User: This site on an F-box protein from Trueperella mixes exposed hydrophobic side chains with charged ones on a mostly helical surface. How can a nanobody cover the greasy parts while satisfying the charges?

Target: MATRSEILQAIRELAFLDPTSLLKAAQTSADWLTAAWDDVLPKDATMAEIISAGRTLHAEHPSWEIRAGDVAHQIRVSRREKEDAKRRQAGYYSTLPPESRDGCVPMPAGWKQDLLNKINRKENSNE

Starting nanobody: EVQLVESGGGLVQAGGSLRLSCVASGITISSNLLAWYRQPPGNERDWVATIRSDGTRYADSVKGRFTVSRDNAKNTLYLQMNSLEPEDTATYYCWDFDTMIWGQGTLVTVSS

Predicted complex (target, then binder):
Amino acid sequence: MATRSEILQAIRELAFLDPTSLLKAAQTSADWLTAAWDDVLPKDATMAEIISAGRTLHAEHPSWEIRAGDVAHQIRVSRREKEDAKRRQAGYYSTLPPESRDGCVPMPAGWKQDLLNKINRKENSNE
Amino acid sequence: EVQLVESGGGLVQAGGSLRLSCVASGITISSNLLAWYRQPPGNERDWVATIRSDGTRYADSVKGRFTVSRDNAKNTLYLQMNSLEPEDTATYYCWDFDTMIWGQGTLVTVSS
């Protein structure tokens, strides 16, 4: 659960996106703005969720004022989408052979360079 | 104890340039969310520009003409104003979101 200090910090991050409404509102009554957001947000909302939800709203609706009620709704939407994605991913991977998953090959980082290095060493040792 | 002090305002002809300064004391502003606002005579205070460590944003009315910047060594926020127009006439204020402190303002008058 985000503290009121964390809620103010989240508003600070979002104010960069919506400076007309959020900076003006915070300037007039930052304590009331923070308390109003705290009252509207899900009880267990985190600072990261608040920031992410506000960024999503701004990306989808750049001209909208970023409002606490819309952020709260977006948090619930994002939580549902994340849970739905987990269900699809679990079912999807359980039915696929490892090598056929959309070209995703779980190779260690740098395997191509390691192979090239081994080829080069082998060439040198033949001499 | 904590203060923001604007300077650099004055009278300038349309098409001219000015650079405003906002010197902070009692705080370090290197990573703060800072903004410039302006209040035209007889009007409300309007947002102009915002700076943070990872970027800047501008009101549509000043994009391409104004540049906000920060000198961390001098603990100073700047506003470079180019191609000034009579409608840019206003008292300019810097504001620090992290401390919620305003400067006292510096007057810019752009004559036609």

Model: Comparing mutations offers clues. Every structure and binding effect here is a computed prediction, not a measurement. Each design mutates the reference, the best nanobody so far, and only improvements carry forward. Numbering is sequential along each chain, not by an antibody scheme.

User: The binder's Thr50 in CDR2 rests against target Phe16, and its Phe97 in CDR3 against target Leu8, Arg12, Leu23 and Ala26. Do Thr50Lys and Phe97Ala together strengthen or weaken predicted binding?

Model: They are predicted to weaken it greatly, leaving no reliable pose. Losing the ring and putting charge beside a hydrophobic surface could both be costly.

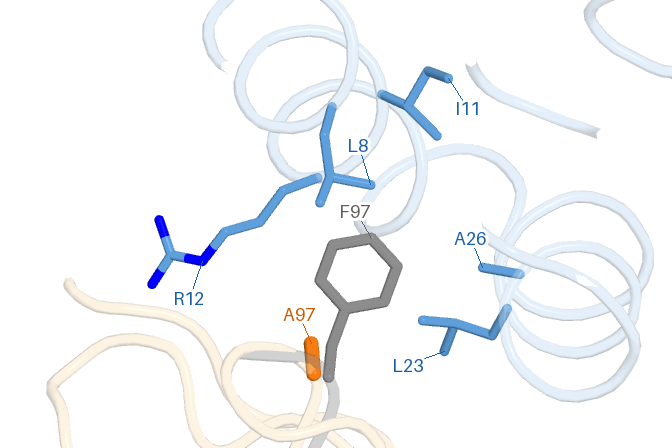
Phe97Ala overlaid on the earlier pose, with the old side chain gray, the new one orange, and target Leu8, Arg12, Leu23 and Ala26 blue. Throughout, dashed lines are the polar contacts of just the one model drawn; the text counts only contacts that most of the models share.

User: Binder Arg57 in CDR2 hydrogen-bonds to the target's Phe16 backbone and lies against Phe16 and Leu17. Does Arg57Trp with Phe97Glu build on the reference or undermine it?

Model: It undermines predicted binding severely, and the placement becomes uncertain. Tryptophan may lose the backbone bond, while glutamate would bring charge among the target's leucines.

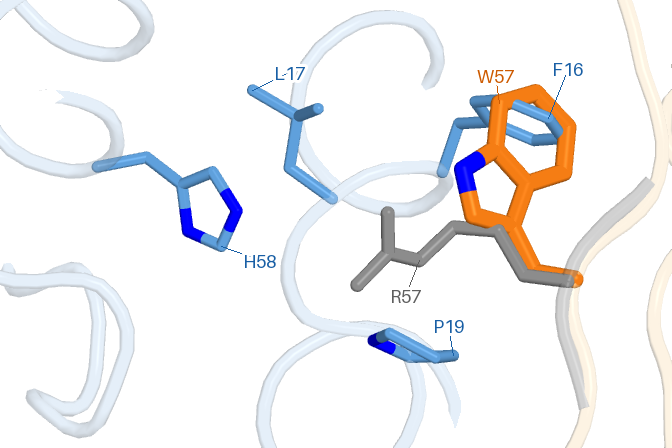
Arg57Trp overlaid on the earlier pose, near target Phe16, Leu17 and Pro19.

User: Binder Gly55 in CDR2 only grazes target Phe16. How does binding shift, if at all, with Gly55Ser?

Model: Predicted binding shifts sharply downward, with no settled pose. So slight a contact doesn't explain that; the loop may need a backbone shape that glycine adopts more easily.

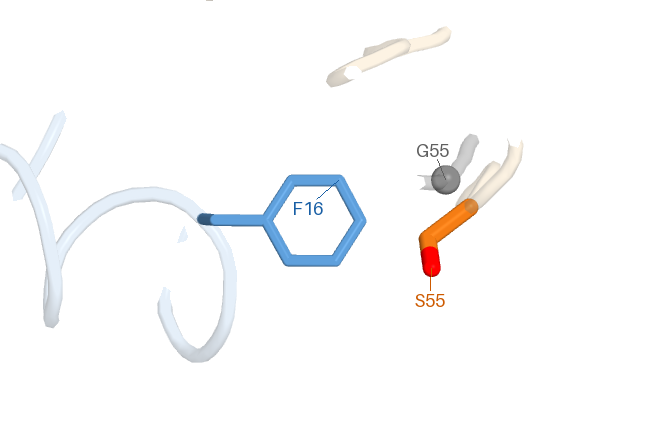
Gly55Ser beside target Phe16.

User: Binder Leu33 in CDR1 contacts target Arg12, Phe16 and Leu23, while Thr56 in CDR2 brushes that phenylalanine. Is Leu33Trp with Thr56Tyr expected to strengthen or weaken binding?

Model: It is expected to weaken it greatly, and no dependable pose emerges. Either larger ring might crowd the interface.

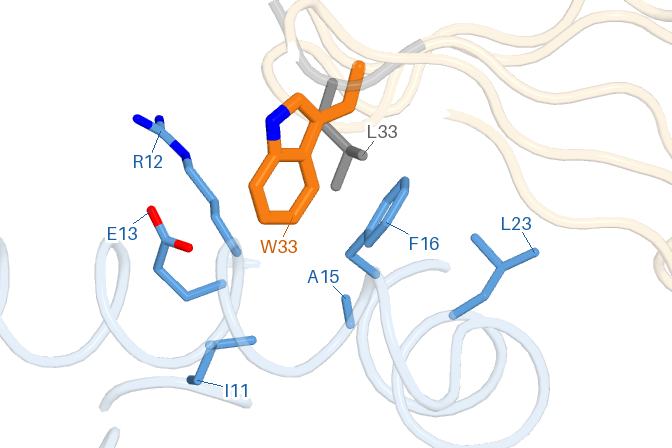
Leu33Trp among target Arg12, Ala15, Phe16 and Leu23.

User: Binder Ser53 in CDR2 has no consistent target contact. Does Ser53Tyr add to what the reference does, or undermine it?

Model: It undermines predicted binding, though less drastically than the preceding designs. The pose is uncertain, and no lost contact explains the decline.

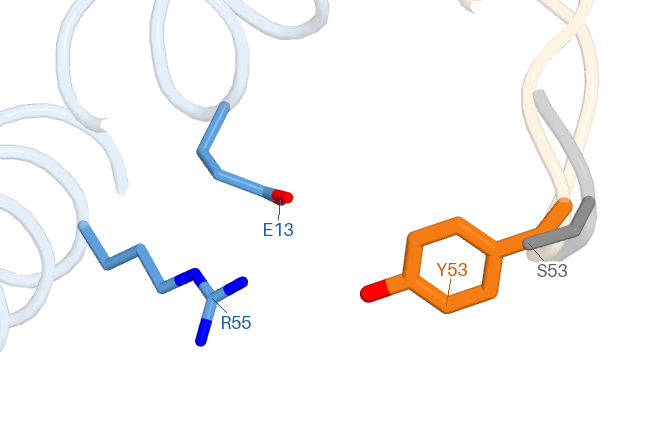
Ser53Tyr near target Glu13 and Arg55.

User: Leu33Val alters the binder's contact with target Arg12, Phe16 and Leu23. Which way, if any, does binding move?

Model: Far downward in the prediction, without a trustworthy pose. Valine is shorter and branches closer to the backbone, so it may fail to reach this patch.

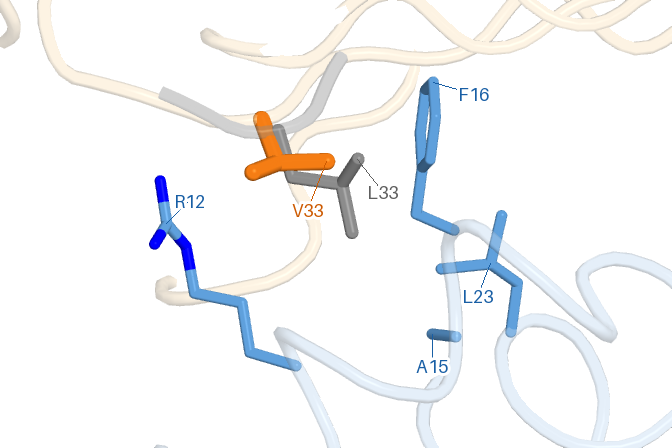
Leu33Val overlaid on the earlier pose, with target Arg12, Ala15, Phe16 and Leu23.

User: Binder Ser31 in CDR1 makes a backbone hydrogen bond to target Arg12, and binder Thr56 skims target Phe16. Do Ser31Asp and Thr56Leu strengthen or weaken predicted binding?

Model: They are predicted to strengthen it, and both enter the reference. Asp31 keeps the backbone bond, and Leu56 still only skims the target. The contacts don't explain the gain, though longer-range attraction between Asp31 and target Arg12 is plausible. Neither mutation can be credited alone.

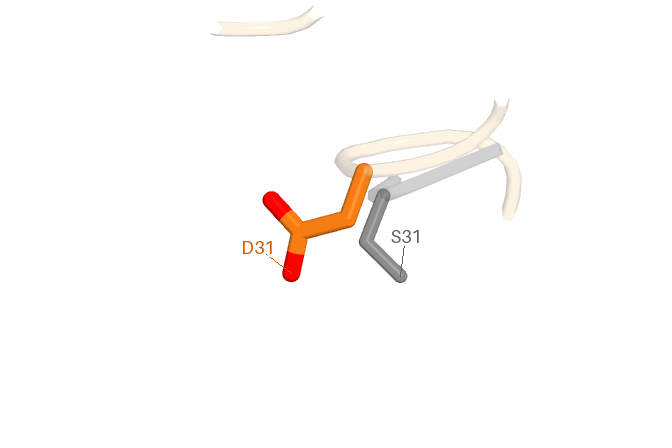
Ser31Asp, with no target residue close enough to be drawn.

User: Binder Thr50 touches target Phe16, and binder Phe97 sits among target Leu8, Arg12, Leu23 and Ala26. Does Thr50Ile with Phe97His build on the new reference or undermine it?

Model: It badly undermines predicted binding, leaving the pose unresolved. Histidine's smaller, more polar ring may suit those leucines poorly, but this pair cannot separate the two effects.

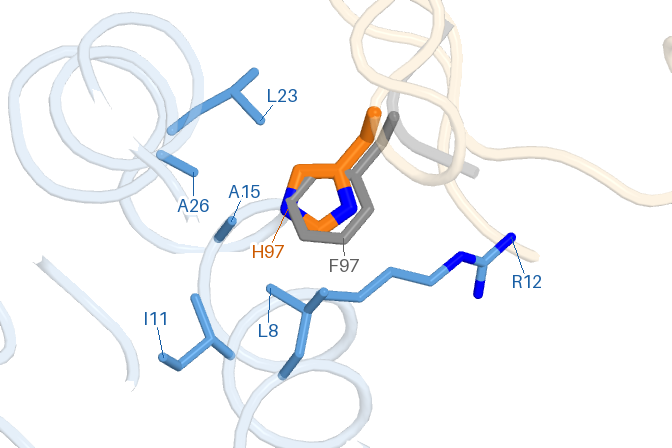
Phe97His overlaid on the earlier pose, among target Leu8, Arg12, Leu23 and Ala26.

User: Binder Asn32 in CDR1 lightly touches target Arg12. How does binding shift, if at all, with Asn32Asp plus Phe97Tyr at that same leucine-lined patch?

Model: Computed binding drops steeply, with no reliable placement. Tyrosine's hydroxyl may lack room or a partner, or aspartate may disturb CDR1.

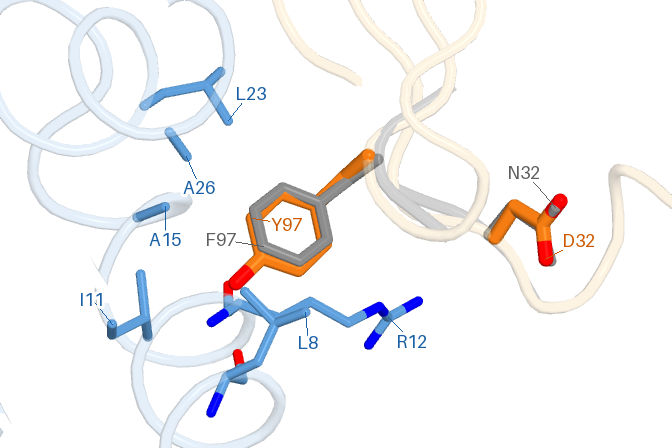
Phe97Tyr and Asn32Asp overlaid on the earlier pose, near target Leu8, Arg12, Leu23 and Ala26.

User: Binder Leu33 and Thr50 both touch target Phe16, with Leu33 also reaching target Arg12 and Leu23. Should Leu33Phe with Thr50Ile strengthen or weaken binding?

Model: The pair is predicted to strengthen it, joining Asp31 and Leu56 in the reference. Phe33 adds target Ala15 to its contacts and Ile50 adds target Pro19, suggesting fuller hydrophobic coverage. Binder Trp47 gains a hydrogen bond to target Thr20, binder Arg57 trades packing against target Leu17 for a bond to its backbone, and binder Met100 leaves target Ala30.

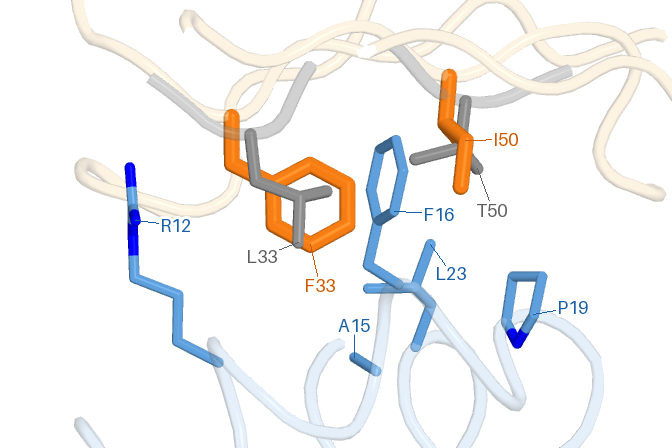
Leu33Phe and Thr50Ile with target Arg12, Ala15, Phe16, Pro19 and Leu23.

User: Binder Ile50 now covers target Phe16 and Pro19, while binder Arg57 bonds to the target backbone at Phe16 and Leu17. Does Ile50Thr with Arg57Gln reinforce or undermine that arrangement?

Model: It heavily undermines predicted binding, and no clear pose remains. Threonine offers less hydrophobic surface, and the shorter, neutral glutamine may miss the backbone bonds.

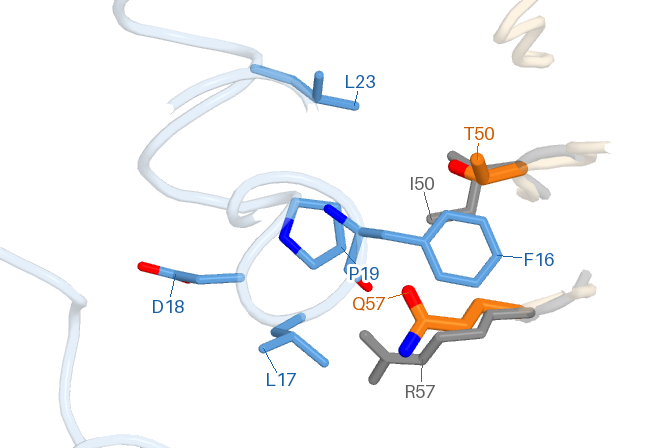
Arg57Gln and Ile50Thr overlaid on the earlier pose, beside target Phe16, Leu17 and Pro19.

User: Binder Phe33 meets target Arg12, Ala15, Phe16 and Leu23, and Trp95 in CDR3 meets target Leu23 and Gln27. How does binding respond to Phe33Gln with Trp95Tyr?

Model: It shifts far downward in the prediction, with the placement in doubt. Both mutations reduce nonpolar surface, possibly uncovering target Leu23.

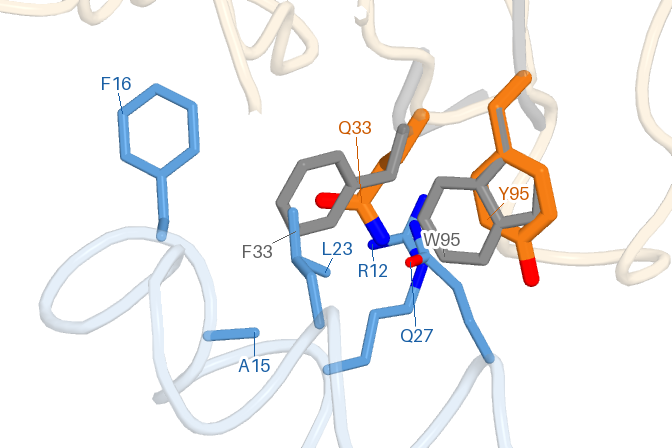
Phe33Gln and Trp95Tyr overlaid on the earlier pose, with target Phe16, Leu23 and Gln27.

User: Ile50Leu reshapes the binder side chain against target Phe16 and Pro19. Does it strengthen or weaken predicted binding?

Model: Neither; predicted binding stays about the same, so the reference keeps Ile50. Leucine retains both contacts and reaches target Leu23, while binder Trp47 loses its bond to target Thr20. Either branching pattern appears to fit.

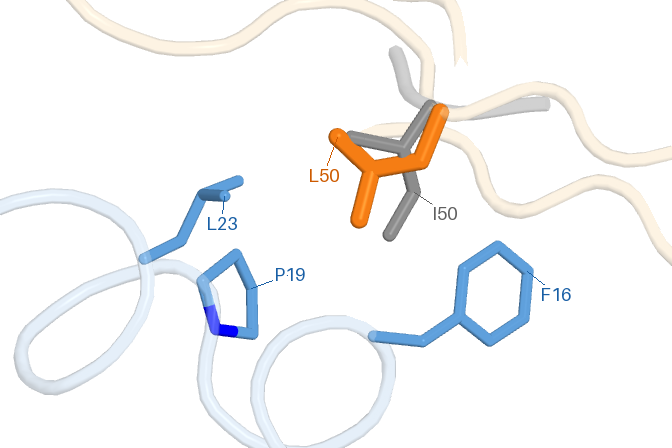
Ile50Leu beside target Phe16, Pro19 and Leu23.

User: Binder Phe33 and Phe97 share contacts with target Arg12 and Leu23. Does Phe33Leu with Phe97Val build on the reference or undermine it?

Model: It undermines modelled binding severely, giving no dependable pose. Replacing both rings with smaller side chains probably leaves gaps, even though both positions stay hydrophobic.

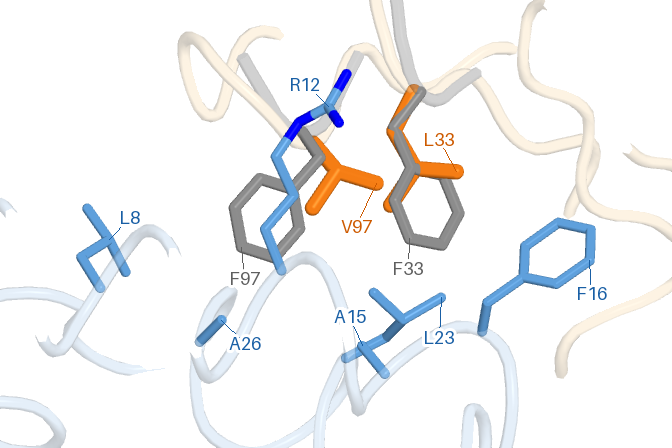
Phe97Val and Phe33Leu overlaid on the earlier pose, among target Leu8, Arg12, Phe16 and Leu23.

User: Binder Arg52 in CDR2 forms a salt bridge with target Glu13, leans on target Phe16 and lies near target Arg12. How does binding shift, if at all, with Arg52Lys?

Model: Predicted binding shifts upward, and Lys52 joins the reference. It keeps the salt bridge and packing without the close approach to target Arg12, so reduced repulsion is a likely reason. The gain comes despite binder Trp47 losing its bond to target Thr20.

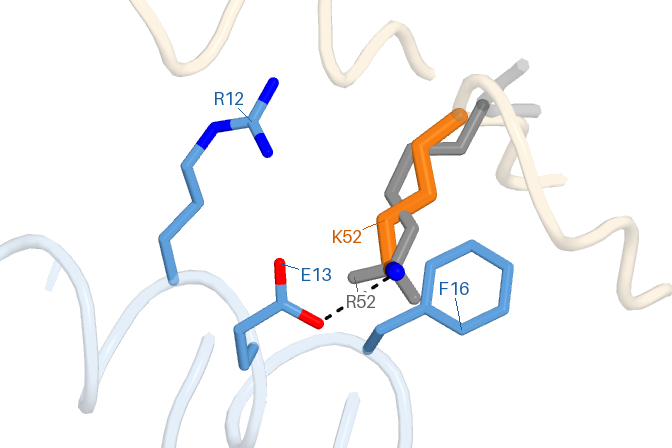
Arg52Lys with target Arg12, Glu13 and Phe16.

User: Binder Asp98 in CDR3 forms a salt bridge with target Arg12, and binder Ile50 contacts target Phe16 and Pro19. Is Ile50Thr with Asp98Leu expected to strengthen or weaken binding?

Model: It is expected to weaken it greatly, with no settled pose. The design removes a charge partner and trims hydrophobic surface, and either could matter.

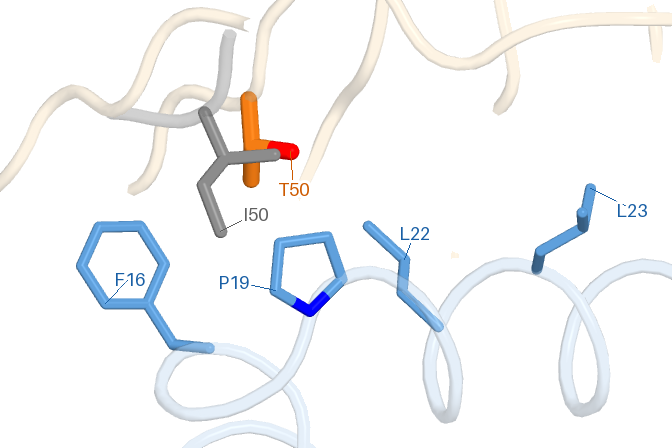
Ile50Thr near target Phe16, Pro19, Leu22 and Leu23.

User: Target Arg12 has a backbone bond with binder Asp31 and a salt bridge with binder Asp98. Does Asp31Glu with Asp98Phe improve on this or undermine it?

Model: It strongly undermines predicted binding. Glu31 only grazes the arginine, and Phe98 lies against it without pairing its charge, so packing seems a poor substitute for those polar bonds. Binder Phe33 also loses target Ala15, although binder Asp54 no longer sits near the like-charged target Glu13.

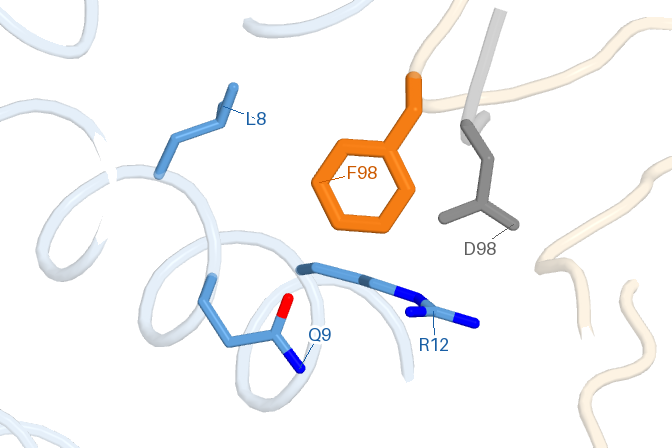
Asp98Phe near target Leu8, Gln9 and Arg12.

User: Asp98His alone changes the binder's salt-bridge partner for target Arg12. Does binding shift?

Model: It shifts sharply downward in the prediction. His98 makes no lasting target contact, and binder Phe33 and Asp54 change as in the previous design. Histidine is mostly neutral, so the missing negative charge is the likely cause.

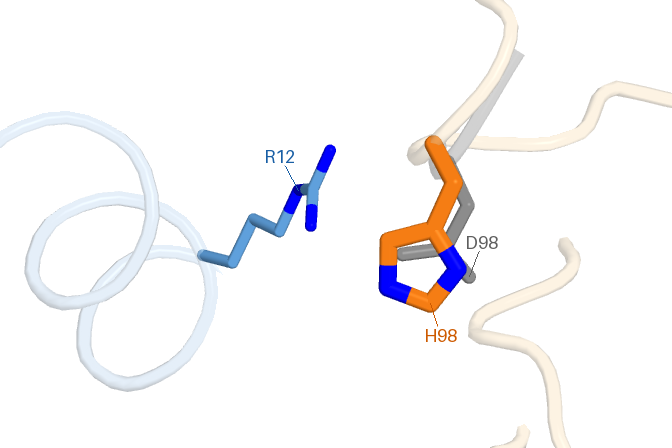
Asp98His with target Arg12.

User: Binder Phe33 contacts target Arg12, Ala15, Phe16 and Leu23. Does Phe33Leu alone strengthen or weaken predicted binding?

Model: It is predicted to weaken it greatly. Leu33 keeps target Arg12 and Phe16 but loses Ala15 and Leu23. Binder Trp47 regains its bond to target Thr20 and binder Asp98 adds packing against target Arg12, without compensating. This isolates the value of Phe33 in this reference, probably because its ring spans the patch.

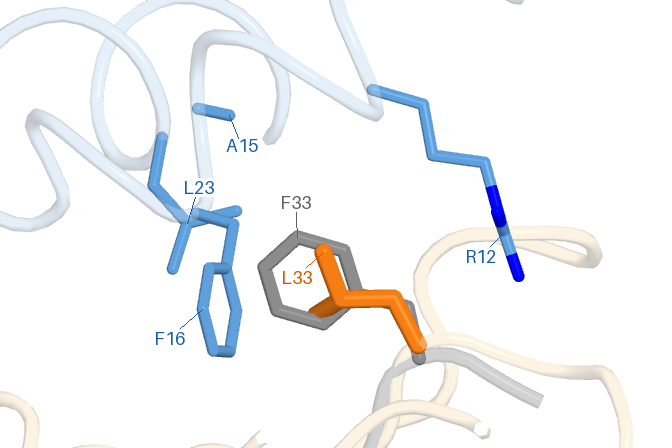
Phe33Leu among target Arg12, Ala15, Phe16 and Leu23.

User: Which design is best overall?

Model: The one carrying Ser31Asp, Leu33Phe, Thr50Ile, Arg52Lys and Thr56Leu. Its predicted binding is far better than the starting nanobody's, and its interface is modelled with confidence.

Final nanobody: EVQLVESGGGLVQAGGSLRLSCVASGITISDNFLAWYRQPPGNERDWVAIIKSDGLRYADSVKGRFTVSRDNAKNTLYLQMNSLEPEDTATYYCWDFDTMIWGQGTLVTVSS

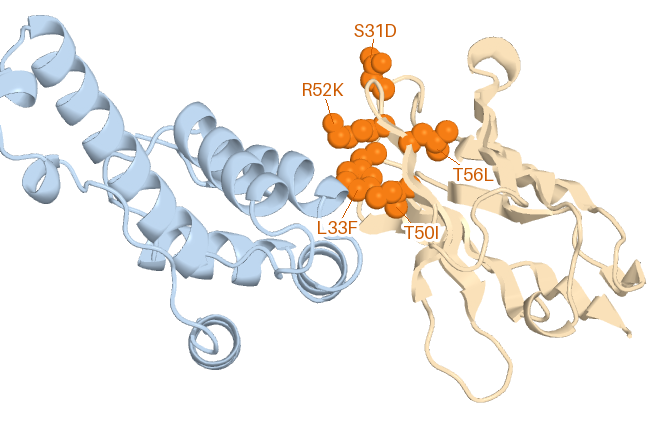
The whole final complex, with the target pale blue, the binder pale orange and side chains that differ from the start as orange spheres.

User: What does this target want from a binder?

Model: The predictions favor closely fitted hydrophobic side chains over target Phe16 and Leu23: phenylalanine at binder position 33 and isoleucine or leucine at 50, alongside binder Trp95 and Phe97. Every design replacing those last two fares much worse, though always with a second mutation present.

Around that core, they favor binder Asp98 paired with target Arg12, and binder Lys52 paired with target Glu13 while staying clear of that arginine. Binder Arg57, which bonds to the target backbone, and the Asp31 and Leu56 pair look worth keeping, though their individual contributions are unresolved. The framework adds support, with Tyr37 and Trp102 on target Gln27, Glu44 on target Lys24, and Trp47 on target Pro19.

In the binder, the predictions argue against shrinking Phe33, putting polar or charged groups in the core, neutralizing Asp98, or placing tyrosine at 53. They also favor keeping Gly55, a reminder that a residue can matter while hardly touching the target.